Mutating a nanobody against an archaeal winged helix-turn-helix transcriptional regulator

The target was a winged helix-turn-helix transcriptional regulator from Archaea: MKSHSVKRGENRDREILKYLAEQDWPVTTEMVAEKLGVSWNTAQTRLYKLMAEGKVRGRRVGRQNQWILSKNAKVDI

The starting nanobody, numbered sequentially along its chain, was: EVQLVESGGGLVQPGGSLRLSCAASGFTSDNALMSWVRQAPGKGLEWVSYIVVPSGFTNYADSVKGRFTISRDNSKNTLYLQMNSLRAEDTASYYCARYDFGEVPEPVWGQGTLVTVSS

This is the structural model for those sequences.
Amino acid sequence: MKSHSVKRGENRDREILKYLAEQDWPVTTEMVAEKLGVSWNTAQTRLYKLMAEGKVRGRRVGRQNQWILSKNAKVDI
Amino acid sequence: EVQLVESGGGLVQPGGSLRLSCAASGFTSDNALMSWVRQAPGKGLEWVSYIVVPSGFTNYADSVKGRFTISRDNSKNTLYLQMNSLRAEDTASYYCARYDFGEVPEPVWGQGTLVTVSS
């Protein structure tokens, strides 16, 4: 069985993917942090992990990163 | 034209070490996320580690934290994964992947290198 911190991170990952699936437009790391009730660093760390897994795509726009689901990211949604 | 080539896999005993390499060529951007992802036989993909370029920010899956180290040699365009204290459950094909942050990026994947940890 996974530790509490690993399980919490995986739950946050699923919540991020669900949130992005509900949006018609790219969202910022700040919007993800607000939606999940977590710090910016926590949201950014999870978004980088999801990007590394190929589940989200990100690009830098000005001083912010913007995020959308990858076209092949719907494994658990 | 763009290419990632992994190497360094092999057969190793539990508790042993290996260093994987991922040689990158053909990329024009230096603003990227690079990662190691593994796939155990008959299983899905499992993220292992990433490094953000150029900042050098890193992160690790809990299952490998403290045992694996991701690093990059800027002068050789090479990503590394140092794997210490290897366990049977680390047996997998290890893939290197790169996301460029320029335009809407598609990931580039290498072919994989097999690591077998067996007594």
């Amino acid at each position: 069985m996974k530790s509490h911190s690993v399980k919490r991170g995986e739950n946050r990952d699923r919540e991020i993917l669900k949130y992005l699936a509900e949006q018609d437009w790219p969202v910022t790391t700040e919007m993800v942090a607000e939606k999940l009730g977590v710090s910016w660093n926590t949201a950014q760390t999870r978004l980088y992990k999801l990007m590394a897994e190929g589940k989200v795509r990100g690009r830098r726009v000005g001083r912010q990163n913007q995020w959308i689901l990858s076209k092949n990211a719907k494994v658990d949604i | 034209e763009v290419q990632l080539v992994e190497s360094g896999g092999g057969l190793v005993q539990p508790g042993g070490s290996l260093r994987l390499s991922c040689a990158a060529s053909g990329f024009t951007s230096d603003n990227a996320l690079m990662s190691w992802v593994r796939q155990a036989p008959g299983k899905g993909l499992e993220w292992v580690s990433y490094i953000v370029v150029p900042s050098g920010f890193t992160n690790y899956a809990d299952s490998v934290k403290g045992r694996f180290t991701i690093s990059r040699d800027n002068s050789k365009n090479t990503l590394y994964l140092q794997m210490n204290s290897l366990r049977a459950e680390d047996t997998a094909s290890y893939y290197c992947a790169r996301y460029d942050f320029g335009e809407v990026p598609e990931p580039v994947w290498g072919q994989g290198t097999l690591v077998t940890v067996s007594s």

All structures and binding outcomes here were computed, with no affinity measurements behind them.

The first design introduced V104F in the nanobody's CDR3 loop, and predicted affinity increased. Valine had rested against only R57 of the target. Phenylalanine kept that contact and spread over G58, R59, Q66 and I68 in the target's strands and P26 in a loop. The broad ring probably covered a surface that valine was too small to span. This design became the current lead.

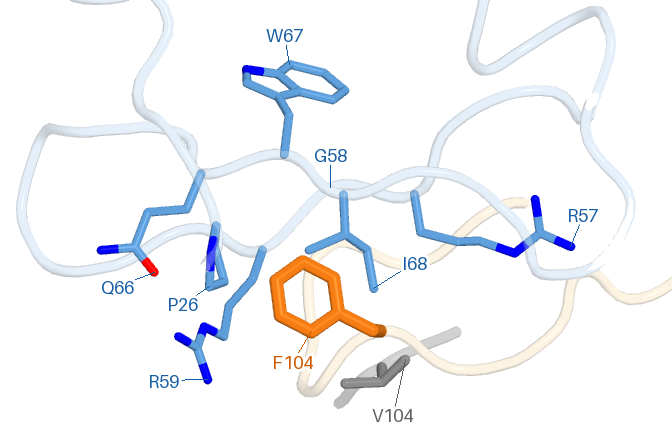
V104F, with the old side chain in gray, the new one in orange, and target residues including P26, R57, R59 and I68 in blue. Only one of the repeated predictions is pictured each time, with dashes for its possible hydrogen bonds; the discussion ignores those that don't recur across predictions.

L33V, in CDR1, left predicted affinity about the same. Leucine had lain against the target's helical residues Y48, M51 and A52, and the shorter valine still reached them all. Either aliphatic side chain apparently suited this mostly nonpolar patch. The current lead kept L33.

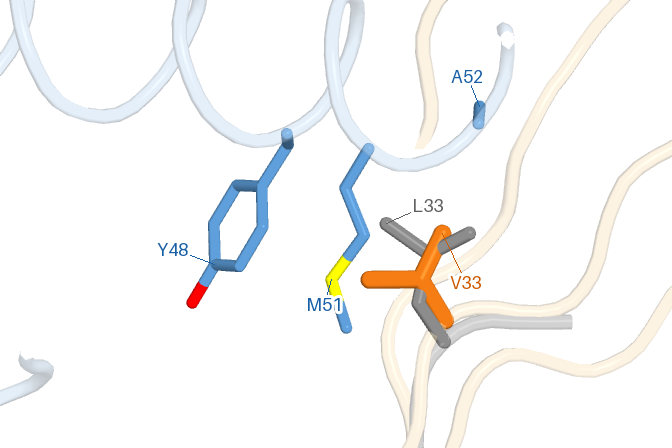
L33V beside target residues Y48, M51 and A52.

With F104N in CDR3, the modelled interaction got weaker. Asparagine made no lasting contact where the ring had been, and the binder's Y99 lost its hydrogen bonds to the target backbone at M51 and G54. A small polar amide seemed unable to replace the aromatic surface, and F104 stayed.

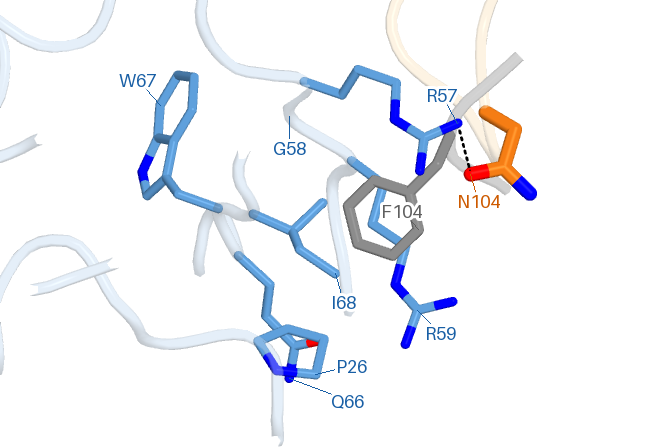
F104N with target residues including P26, R57, Q66 and I68.

The next design combined N59T/E103P, in CDR2 and CDR3 respectively, and predicted affinity was far lower. The binder's N59 had only grazed target T45, as its E103 had target R59. The mutant could not be placed reliably, so no new contacts explained the loss. Proline might have distorted the loop or removed a useful charge, but the effects of the two mutations could not be separated. Both were dropped.

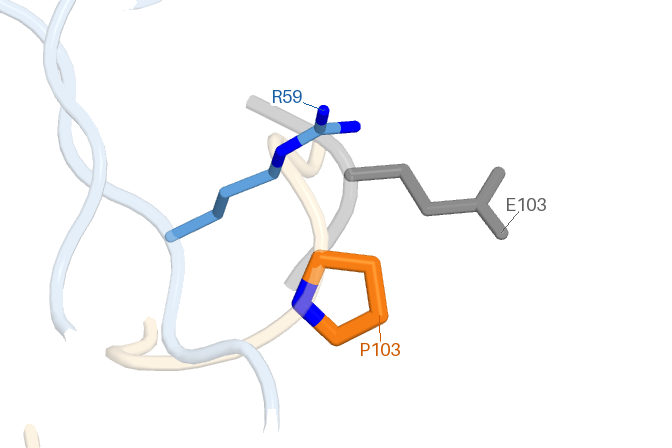
E103P near target residue R59.

Predicted affinity decreased with F104I. Isoleucine only brushed the target's R57 and I68, while binder Y99 lost contact with target G54, and binder F101 with target W67. Because isoleucine is also hydrophobic, the result suggested that the site depended on the reach and flat shape of a ring. The mutation was discarded.

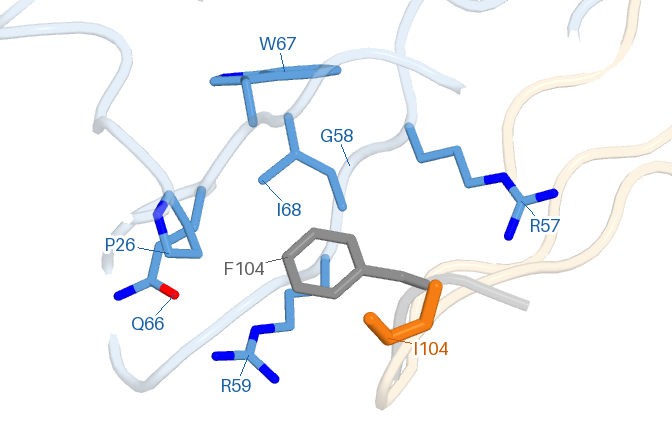
F104I with target residues including R57, W67 and I68.

F104E put an acid at the same position, and the modelled interaction weakened. Glutamate might have paired with the target's R57 or R59, but it formed no salt bridge and merely skimmed R57 and I68. A new hydrogen bond from binder D62 to target S5 evidently did not make up for the lost packing. The current lead was unchanged.

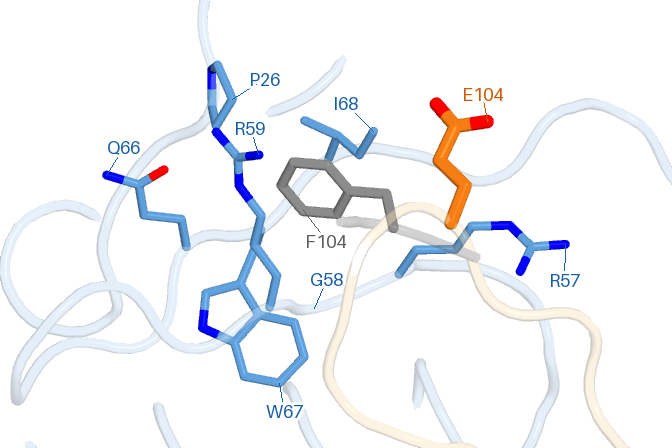
F104E with target residues including R57, R59 and I68.

The shorter acid, F104D, gave lower predicted affinity than the current lead. Its position on the target was too uncertain for contacts to be read. Loss of the ring's broad packing was the likeliest cause, as with the other replacements, and phenylalanine was retained.

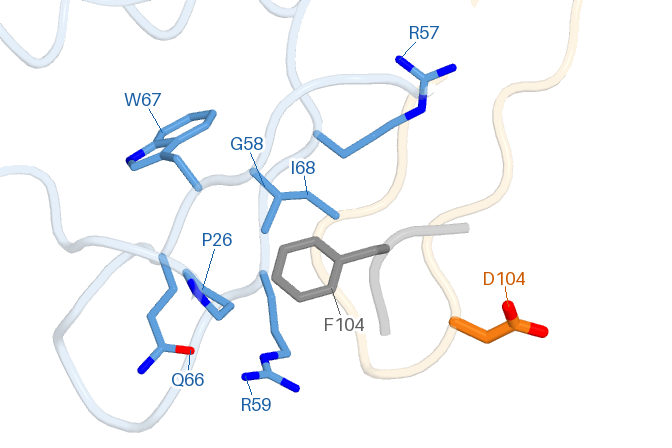
F104D laid onto the earlier design's pose, with target residues including P26, R57, R59 and I68.

F57Y, in CDR2, made no appreciable difference to predicted affinity. Tyrosine preserved the ring contact with target Y48 and added a hydrogen bond to target T45. Polar groups give up bonds to water when they pair at an interface, which may have cancelled the benefit. The binder kept F57.

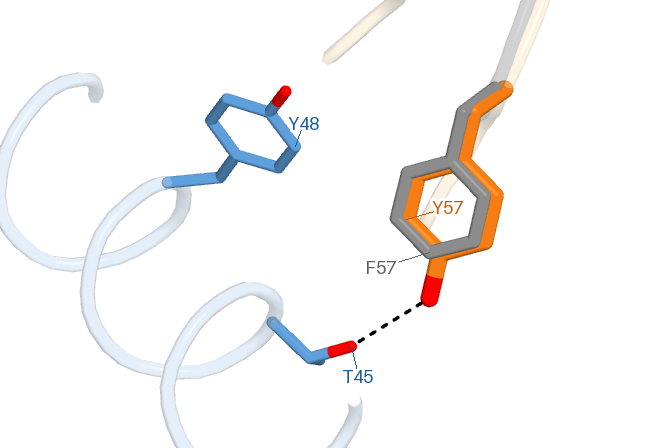
F57Y beside target residues T45 and Y48.

E106P, toward the end of CDR3, made the modelled interaction stronger. Glutamate had formed a salt bridge with target R57, whereas proline only lightly met R57 and V75. Elsewhere, binder F101 gained a backbone-to-backbone hydrogen bond with target R60, and binder Y99 traded its bonds to the target backbone at M51 and G54 for one at A52. Proline's own contacts did not explain the gain, although the loop may have settled more favorably. This design became the current lead.

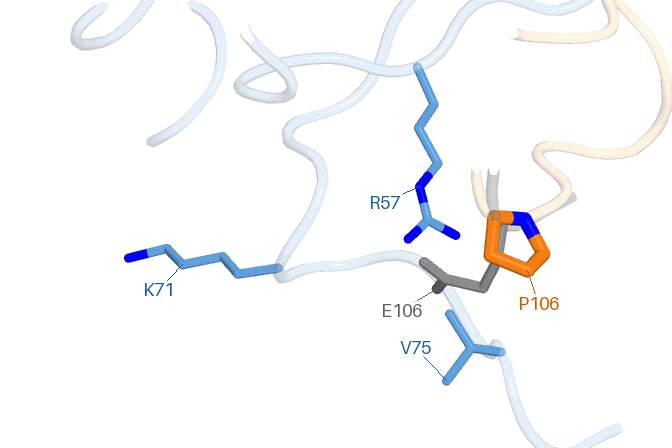
E106P with target residues R57, K71 and V75.

Predicted affinity was higher after P54W in CDR2. Proline had made no persistent contact, but tryptophan reached Y48 in the target's helix and R60 in a strand. An indole can lie against both an aromatic ring and an arginine side chain, and this added packing probably accounted for the gain. Binder F101 meanwhile picked up target N65 and lost its backbone bond to R60. W54 was carried forward.

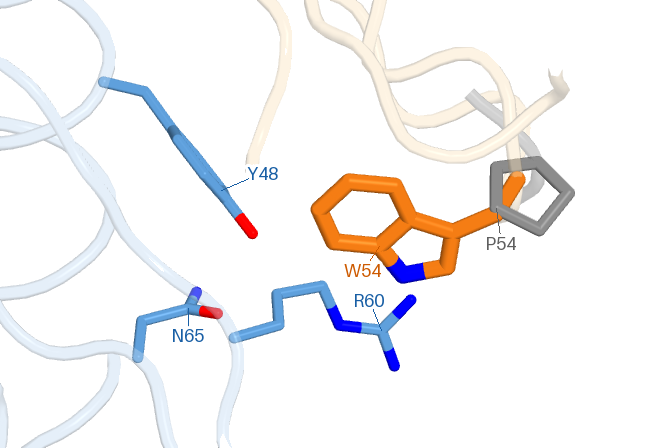
P54W with target residues Y48, R60 and N65.

The double mutation G102S/P105D, in CDR3, increased predicted affinity. Both positions stayed at the fringe of the interface, 102 near target G58 and R59, and 105 near target R57 and now G58. The clearer changes involved their neighbors: binder F101 and F104 formed backbone-to-backbone hydrogen bonds with target R60 and G58, and binder P106 settled against R57. Binder N31 lost a hydrogen bond to R60, and L33 its contact with target A52. The pair may have helped CDR3 align with the target strand, though neither mutation was tested alone. Both entered the current lead.

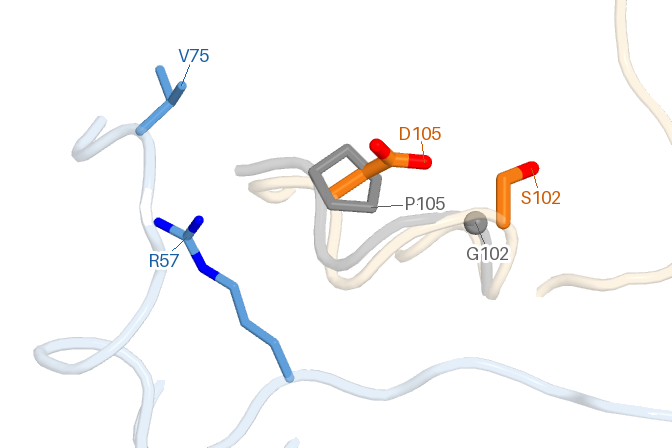
G102S/P105D with target residues R57 and V75.

F101L/P106S, also in CDR3, weakened the modelled interaction. The binder's F101 had spanned the target's helix and strands, touching Y48, M51, G58, R59, R60, N65 and W67. Leucine kept the backbone bond to R60 but packed against only M51 and G58, while serine replaced proline's packing on target R57 with a hydrogen bond. Losing the ring was a plausible cause, but the paired design could not establish it. Neither mutation was kept.

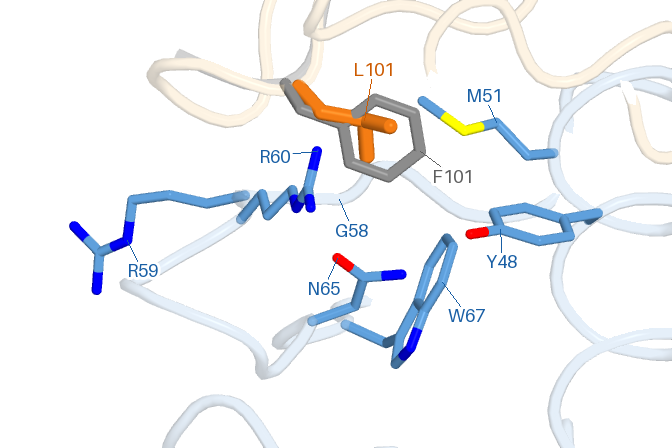
F101L with target residues including Y48, M51, R60 and W67.

After V53I in CDR2, predicted affinity was essentially unchanged. Neither side chain engaged the target consistently, so the extra carbon presumably had nothing to act on. V53 remained.

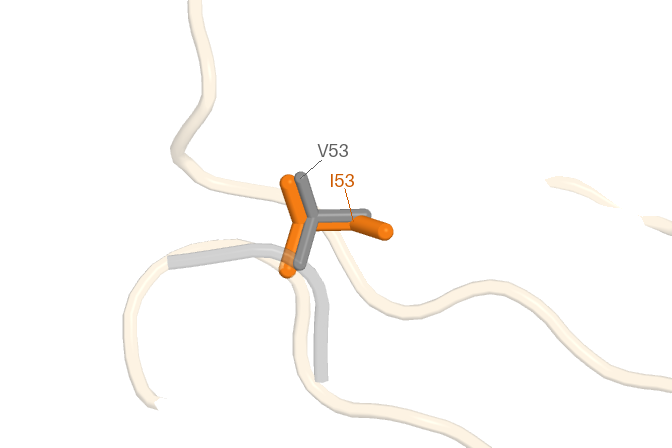
V53I, with no target residue close enough to be drawn.

Y99F removed a hydroxyl from CDR3, and the modelled interaction was about as strong as before. The hydrogen bonds to the target backbone at M51 and A52 disappeared, but the ring still lay against both residues, and binder L33 regained contact with A52. Packing therefore seemed to matter more here than the hydroxyl. The current lead kept Y99.

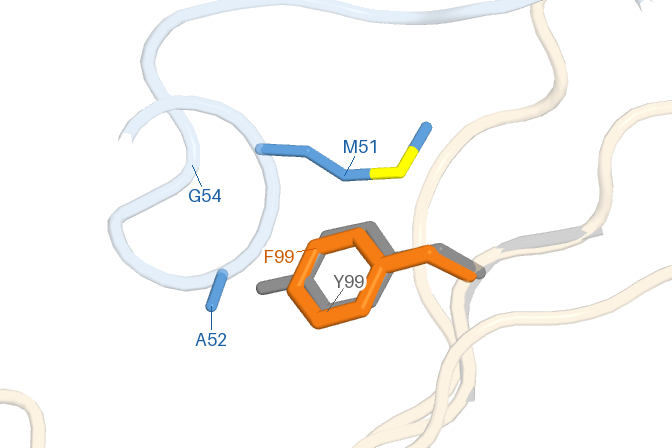
Y99F beside target residues M51, A52 and G54.

Predicted affinity held steady with P106D in CDR3. Aspartate formed a salt bridge with target R57 in place of proline's packing, while binder F104 lost a backbone hydrogen bond to that arginine. These changes may have offset each other, and proline was evidently not essential in this version of the loop. The mutation was not adopted.

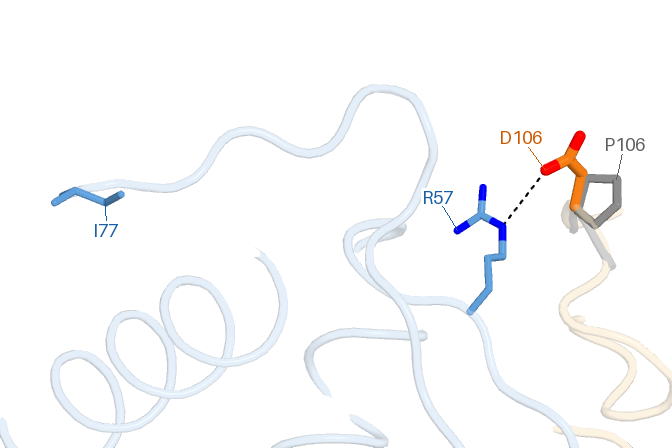
P106D with target residues R57 and I77.

With Y50E in CDR2, predicted affinity decreased sharply. Tyrosine had lain along the target's Y48, K49 and A52 and donated a hydrogen bond to the backbone of T45. Glutamate still touched Y48 and A52, but lost that bond and the K49 contact, forming no salt bridge with the lysine. Binder Y99 also lost its bond to target M51. A carboxylate cannot donate a hydrogen bond and was probably costly to bury against this helix. Y50 was retained.

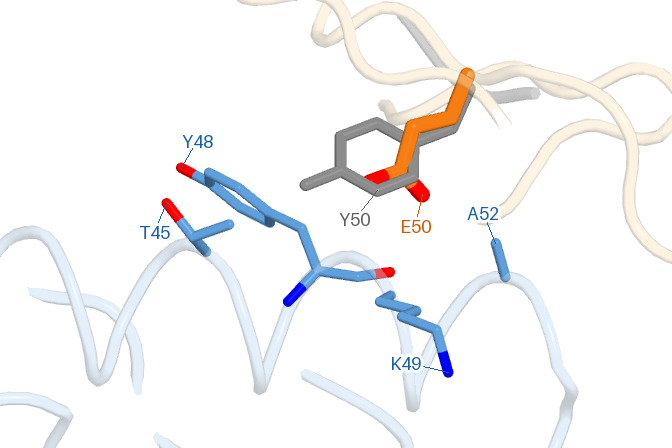
Y50E beside target residues T45, Y48, K49 and A52.

The best design overall carried P54W/G102S/V104F/P105D/E106P. Its interface was modelled with confidence, and its predicted affinity was far higher than that of the starting nanobody. Its sequence was: EVQLVESGGGLVQPGGSLRLSCAASGFTSDNALMSWVRQAPGKGLEWVSYIVVWSGFTNYADSVKGRFTISRDNSKNTLYLQMNSLRAEDTASYYCARYDFSEFDPPVWGQGTLVTVSS

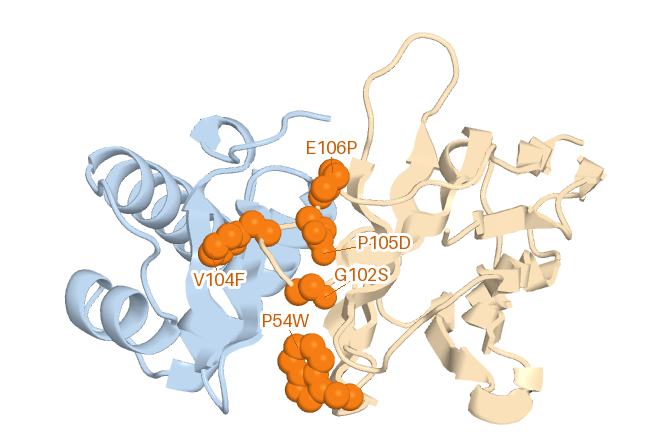
The final complex, with the target in pale blue, the binder in pale orange, and side chains that differ from the start as orange spheres.

The predictions favored a binder that covered both the target's helix and its strands with aromatic side chains. On the helix, the binder's Y50 and a ring at 99, either tyrosine or phenylalanine, were joined by leucine or valine at 33 and phenylalanine or tyrosine at 57. Binder W47 and V52 also packed there but were never varied. W54 and F101 bridged helix and strands, and F104 covered the strand surface around target R57, R59 and I68.

The models also favored a CDR3 that paired its backbone with target G58 and R60, as it did with S102 and D105 together, and they accepted proline or aspartate at binder position 106. They disfavored aliphatic, small polar or acidic residues at 104, glutamate at 50, and the pairs N59T/E103P and F101L/P106S. Although this face of the target was rich in basic residues, every exchange of an aromatic ring for an acid lowered predicted affinity.